Scientist: How does a nanobody grip a mostly helical surface where greasy side chains lie among charged ones? Our target is a DUF924 domain-containing protein from Pseudomonadota.

The target sequence is MTSAIDIPEWNAVLDFWFPERCRPDFDVRSHQEYWVWRMRGGADEEIVARFTETAEAAARDELGHWADDPHGRLALIIALDQFPRSIWRDRPT

The starting nanobody is QVQLVESGGALVQPGGSLRLSCAASGFTSPILVMRWYRQAPGKEREWVAGMYANYPSTSYEDSVKGRFTISRDDARNTVYLQMNSLKPEDTAVYYCNVFSGNDYWGQGTQVTVSS

This is the structural model for those sequences.
């Protein structure tokens, strides 16, 4: 994929969470398999590796400007609600 | 109706301590992050401390690290800021912030550190 200079910061989060954004042939069966795999922790290593800093920056409000766009707001919610589940899977408070 | 109510601001001498409280109520969406900000006269509002509502991660701005502690009462959605070793440069209005899909702000509580 050739990237543009002005690709929004939150696209990495949304493309990961909604793989159909980059793959229009991503069908209903593939969606179900992906969601089940992710719910069972299949993506935990990737989330920890790719998105720990994003989740922590979001918690520090360094990414507050994401909320100015509806897609950025969705990505911010994912970073604060979903990524910590993988990052802290064995240590919820 | 979402409501954030700060309390605990006071006048205190340098080296003193204060505990701020923020009671959060009326949320219909999950609270994800709780934070404290402050705004000194003539300055922009700045982030001070934050924590996830449901995970054991806290963070602090460098100038308060080791002196301030953010914590919460898990049962009541109340967040605290324990401020120790207070300095005149900590003088500010302190604001509670909660993120639950949108940002919500309290009205602030004044902390003044002066001899």
């Amino acid at each position: 994929m050739t990237s543009a200079i002005d690709i929004p910061e939150w696209n990495a989060v949304l493309d990961f969470w909604f793989p159909e954004r980059c793959r229009p042939d991503f069908d209903v069966r593939s969606h179900q398999e992906y969601w089940v795999w992710r719910m069972r922790g299949g993506a935990d290593e990737e989330i920890v590796a790719r998105f720990t800093e994003t989740a922590e920056a979001a918690a520090r409000d360094e990414l507050g400007h994401w909320a100015d766009d509806p897609h950025g707001r969705l990505a911010l919610i994912i970073a604060l609600d979903q990524f910590p589940r993988s990052i802290w899977r064995d240590r919820p408070t | 109706q979402v409501q954030l109510v700060e309390s605990g601001g006071a006048l205190v001498q340098p080296g003193g301590s204060l505990r701020l409280s923020c009671a959060a109520s009326g949320f219909t969406s999950p609270i994800l992050v709780m934070r404290w900000y402050r705004q000194a006269p003539g300055k922009e509002r700045e982030w001070v401390a934050g924590m996830y509502a449901n995970y054991p991660s806290t963070s602090y701005e460098d100038s308060v690290k080791g002196r301030f502690t953010i914590s919460r009462d898990d049962a009541r959605n109340t967040v605290y800021l324990q401020m120790n070793s207070l300095k005149p440069e900590d003088t500010a209005v302190y604001y509670c912030n909660v993120f639950s899909g949108n940002d919500y702000w309290g009205q602030g509580t004044q902390v003044t550190v002066s001899s």

Colleague: It has to cover the nonpolar parts while leaving polar groups with partners or water. All structures and effects here come from a prediction model and may not reflect real binding. Numbering runs sequentially along each chain, without an antibody scheme.

Scientist: With the starting design as the reference, would the binder bind better or worse after F99I?

Colleague: Worse, by prediction. The binder's F99, in CDR3, rests against target L76, I77 and L80. With isoleucine the complex cannot be placed reliably, which suggests that a smaller, branched hydrophobe cannot stand in for the ring.

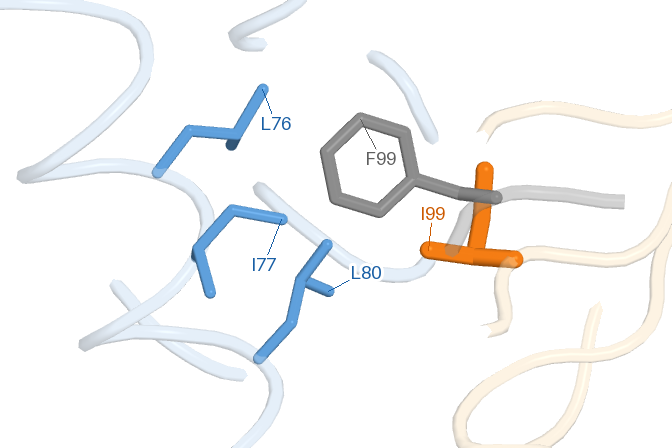
F99I beside target L76, I77 and L80, with the old side chain gray, the new one orange and target residues blue. Only one of the repeated predictions is pictured each time, with dashes for its possible hydrogen bonds; a bond that most other predictions lack is treated as absent in the text.

Scientist: Does the Y52F candidate show enhanced affinity over the reference?

Colleague: Yes, predicted affinity is enhanced. In CDR2, tyrosine hydrogen-bonds to the target's A55 backbone and touches its A59 and P84. Phenylalanine gives up that bond but packs against A55, A59, L80, P84 and W88. Losing the hydroxyl probably lets the ring settle into this nonpolar patch. This candidate becomes the reference.

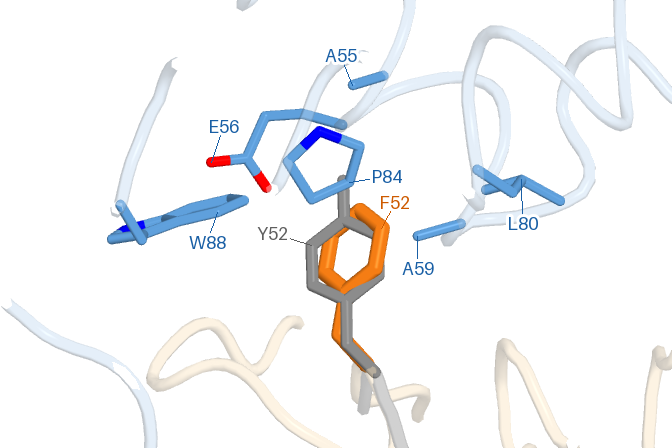
Y52F among target A55, A59, L80, P84 and W88.

Scientist: Explain what V33I does to binding.

Colleague: It impairs modelled binding. Either side chain at this CDR1 position meets target A59 and L80. Elsewhere some contacts form, but binder F52 loses target A55, and binder Y55 and P56 lose target W88. The extra bulk may nudge CDR2 out of place.

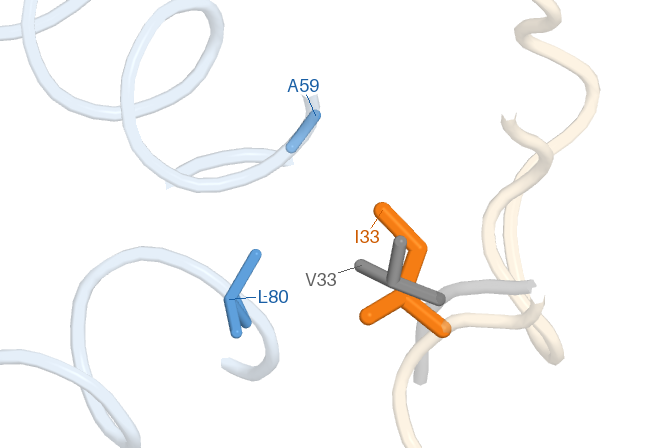
V33I next to target A59 and L80.

Scientist: Any binding benefit from N54L+P56S+F99G?

Colleague: None. It's a large predicted liability. In the reference, binder N54 hydrogen-bonds through its backbone to target T93, and binder P56 lies against target W88, R91 and T93. The candidate has no dependable bound arrangement. Removing the binder's F99 ring is a plausible cause, though the mutations cannot be separated.

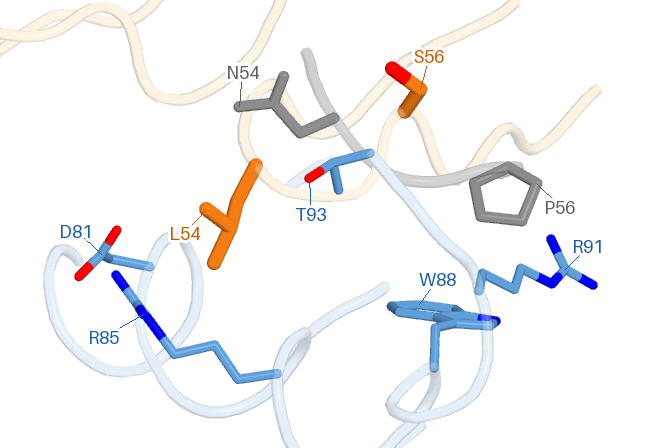
N54L and P56S near target D81, R85, W88, R91 and T93.

Scientist: Consider N54Y+P56T+F99H. Does it raise, lower or preserve binding?

Colleague: It lowers predicted binding sharply. The same binder positions change, and the new contacts are uncertain. Histidine keeps a ring but is more polar, which may suit target L76, I77 and L80 poorly. The CDR2 mutations could also contribute.

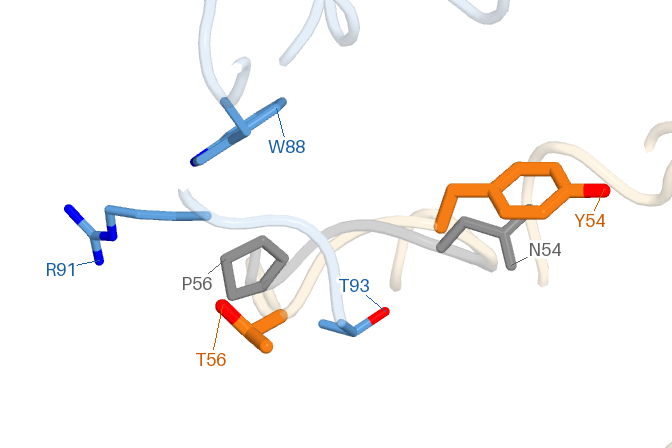
N54Y and P56T laid onto the earlier design's pose, near target W88, R91 and T93.

Scientist: Would binding be better or worse after Y55H+S57K+N102E?

Colleague: Worse, the prediction suggests. Binder residue 55 keeps target P84 and W88 and bonds to the W88 backbone, but loses R85 and T93. The lysine adds contact with target T93. In CDR3, N102 hydrogen-bonds to target R73, whereas glutamate only grazes it, so an opposite charge does not guarantee a salt bridge.

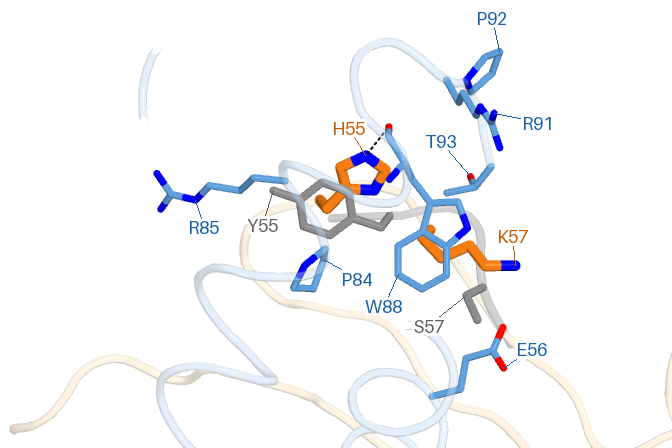
Y55H and S57K with target P84, R85, W88 and T93.

Scientist: Does R35N enhance affinity over the reference?

Colleague: No, expected affinity is greatly diminished. This CDR1 arginine hydrogen-bonds to the target backbone at A58 and A59 and lies against its acidic D61. Asparagine leaves the docking unresolved, probably because it lacks the reach and positive charge.

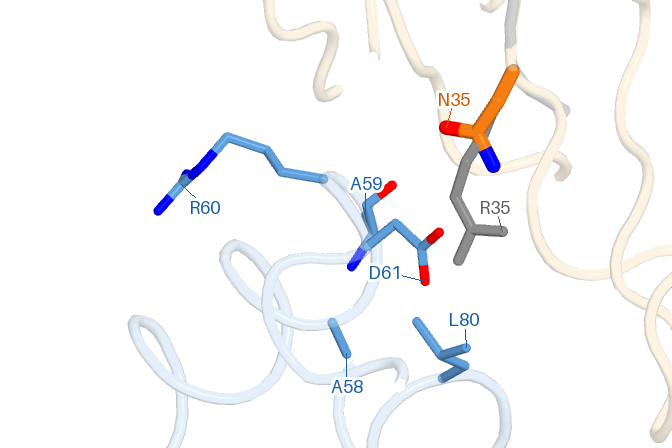
R35N laid onto the earlier design's pose, beside target A58, A59 and D61.

Scientist: What does N54D+Y55T+F99L do to binding?

Colleague: It severely impairs computed binding, and no trustworthy placement emerges. The binder loses the ring that meets target P84, R85 and W88, along with the one covering L76, I77 and L80. It also gains an acid near target D81. Any of these could matter.

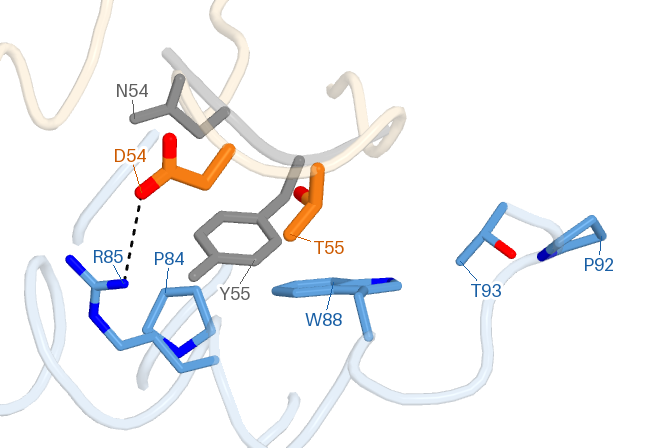
N54D and Y55T near target P84, R85, W88 and T93.

Scientist: Any benefit from F52L+P56S+G101R?

Colleague: None, it's a major liability in the model. Leucine keeps target P84 and W88 but loses A55, A59 and L80. Serine gives up target W88 and T93 while gaining a backbone bond with R91, and arginine merely retains glycine's backbone bond to target R73. An underfilled patch around binder residue 52 is one possible explanation.

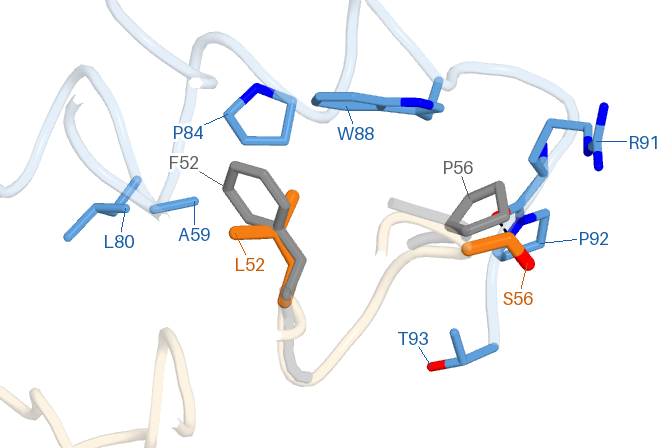
F52L and P56S with target A59, L80, P84, W88 and R91.

Scientist: Take R35L+Y55F+S59T. Is binding raised, lowered or preserved?

Colleague: Predicted binding is much lower, with no credible bound geometry. Leucine cannot make the binder arginine's hydrogen bonds to target A58 and A59. That agrees with R35N, although the mutations facing target W88 and R60 may share responsibility.

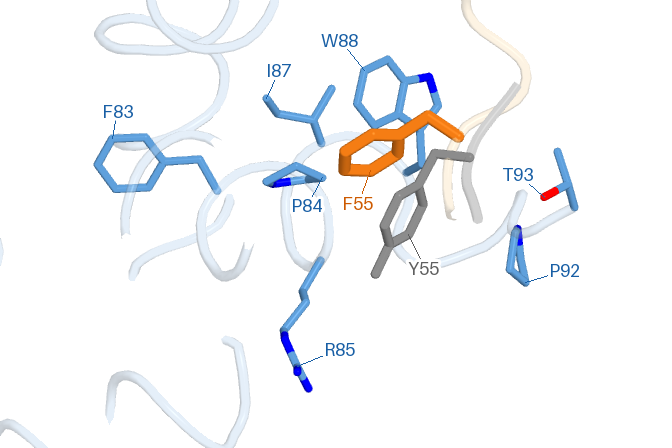
Y55F laid onto the earlier design's pose, near target P84, R85, W88 and T93.

Scientist: Would the nanobody bind better or worse after Y55V?

Colleague: Neither, it is expected to be similar. Valine still touches target P84 and W88 but drops R85 and T93. Binder N54 picks up target R85 and a hydrogen bond to D81, perhaps offsetting contacts lost here and nearby. The ring seems dispensable, but the reference still carries only Y52F.

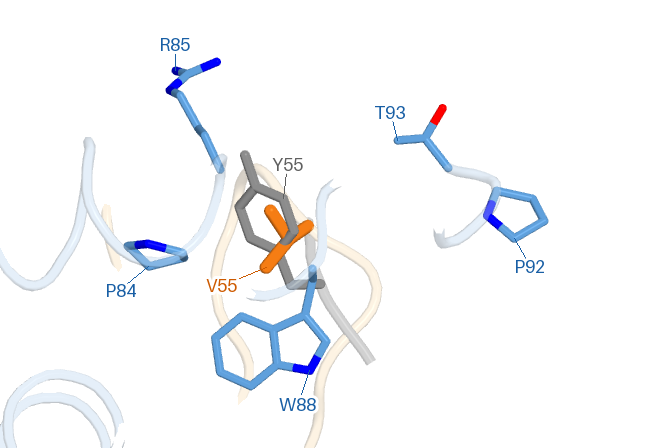
Y55V beside target P84, R85 and W88.

Scientist: Does Y55K show enhanced affinity over the reference?

Colleague: No, modelled affinity is far lower. Like tyrosine, lysine meets target P84, R85 and W88, and it exchanges a bond to T93 for one to the W88 backbone. Those contacts hardly explain the drop. I suspect its positive charge sits badly near target R85 and R91.

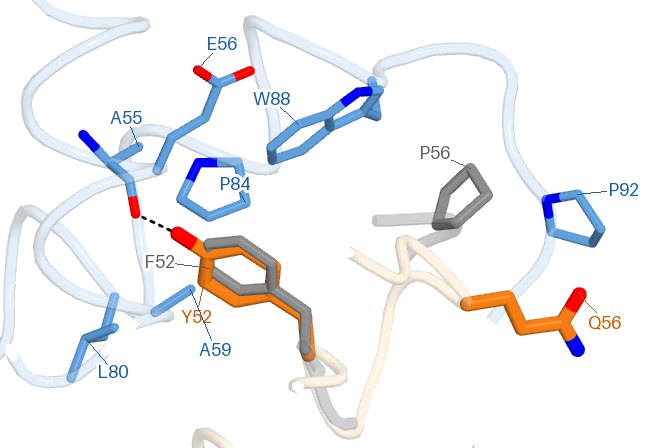
F52Y and P56Q near target A55, A59, L80, P84 and W88.

Scientist: What about F52Y+P56Q+S59Q, and F52Y+Y55L+F99L?

Colleague: Each greatly impairs predicted binding against that same reference, and neither has a reliable pose. Both restore the less favorable hydroxyl at binder position 52. The former also alters residues touching target R91 and R60, while the latter removes the binder's rings at 55 and 99. No single cause is isolated.

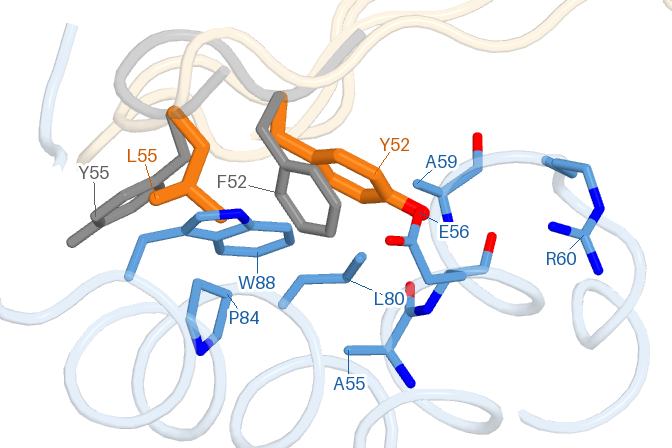
F52Y and Y55L laid onto the earlier design's pose, near target A55, A59, P84 and W88.



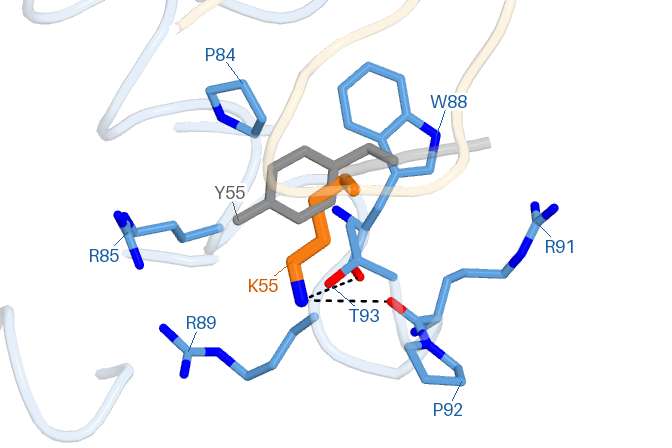
Y55K beside target P84, R85, W88 and R91.

Scientist: Consider Y55V+P56D+S57Y. Does it raise, lower or preserve binding?

Colleague: It raises predicted binding and becomes the reference. Valine holds target P84 and W88, and tyrosine replaces serine against W88. Aspartate loses proline's contacts with target W88 and T93 but forms backbone hydrogen bonds with R91, whose charge it may complement. Since Y55V alone is neutral, the gain presumably involves P56D, S57Y or the combination.

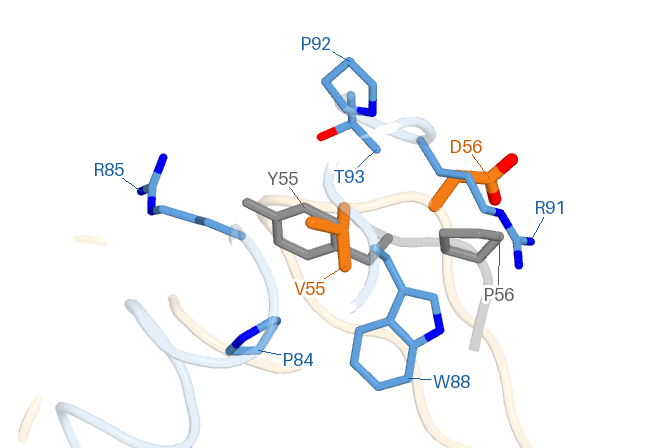
Y55V and P56D with target P84, W88 and R91.

Scientist: Would binding be better or worse after L32P?

Colleague: Far worse, as modelled. This CDR1 leucine covers target I77, L80 and D81. Proline loses I77, and binder N54 loses a hydrogen bond to target D81. Proline's shorter reach and constrained backbone may both contribute.

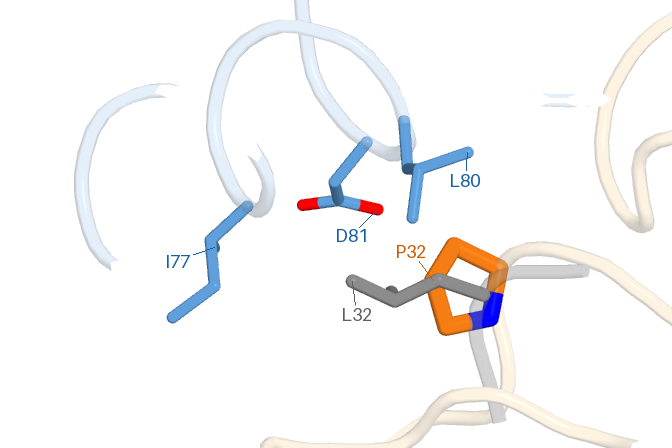
L32P against target I77, L80 and D81.

Scientist: Does L32Y+V33E+N54S enhance affinity?

Colleague: No, computed affinity falls steeply, and the pose is too doubtful to read. Tyrosine may crowd target I77 and L80, glutamate brings charge to its nonpolar A59 and L80, and serine may fall short of the D81 that asparagine bonds to.

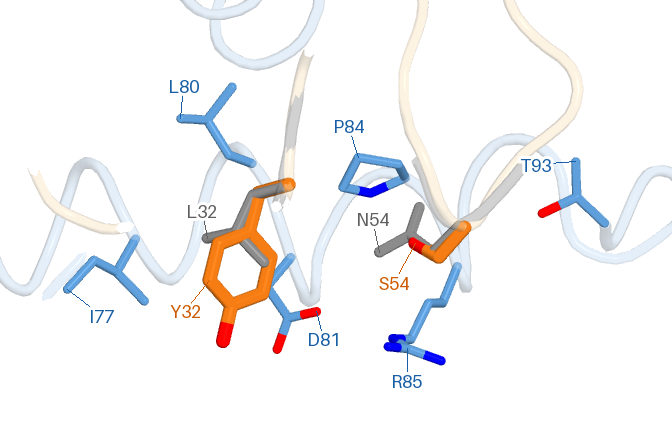
L32Y and N54S laid onto the earlier design's pose, near target I77, L80, D81 and R85.

Scientist: Which design comes out best overall?

Colleague: The one carrying Y52F+Y55V+P56D+S57Y. It is predicted to bind far better than the start, with moderate confidence in its interface.

Its sequence is QVQLVESGGALVQPGGSLRLSCAASGFTSPILVMRWYRQAPGKEREWVAGMFANVDYTSYEDSVKGRFTISRDDARNTVYLQMNSLKPEDTAVYYCNVFSGNDYWGQGTQVTVSS

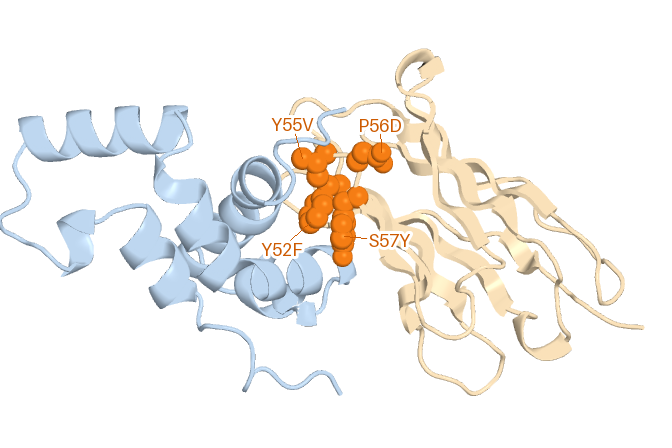
The final complex, with the target pale blue, the binder pale orange and side chains that differ from the start as orange spheres.

Scientist: So what does this target want from a binder?

Colleague: The predictions favor phenylalanines at binder positions 52 and 99, covering the nonpolar surface around target L80, with binder L32 and V33 alongside. They favor arginine at 35, reaching the target's backbone and D61. In CDR2, valine suffices at 55, and does well together with aspartate at 56 by target R91 and tyrosine at 57 on target W88. They argue against shrinking either phenylalanine, restoring the hydroxyl at 52, replacing the arginine, enlarging residue 33, or placing proline at 32 or lysine at 55.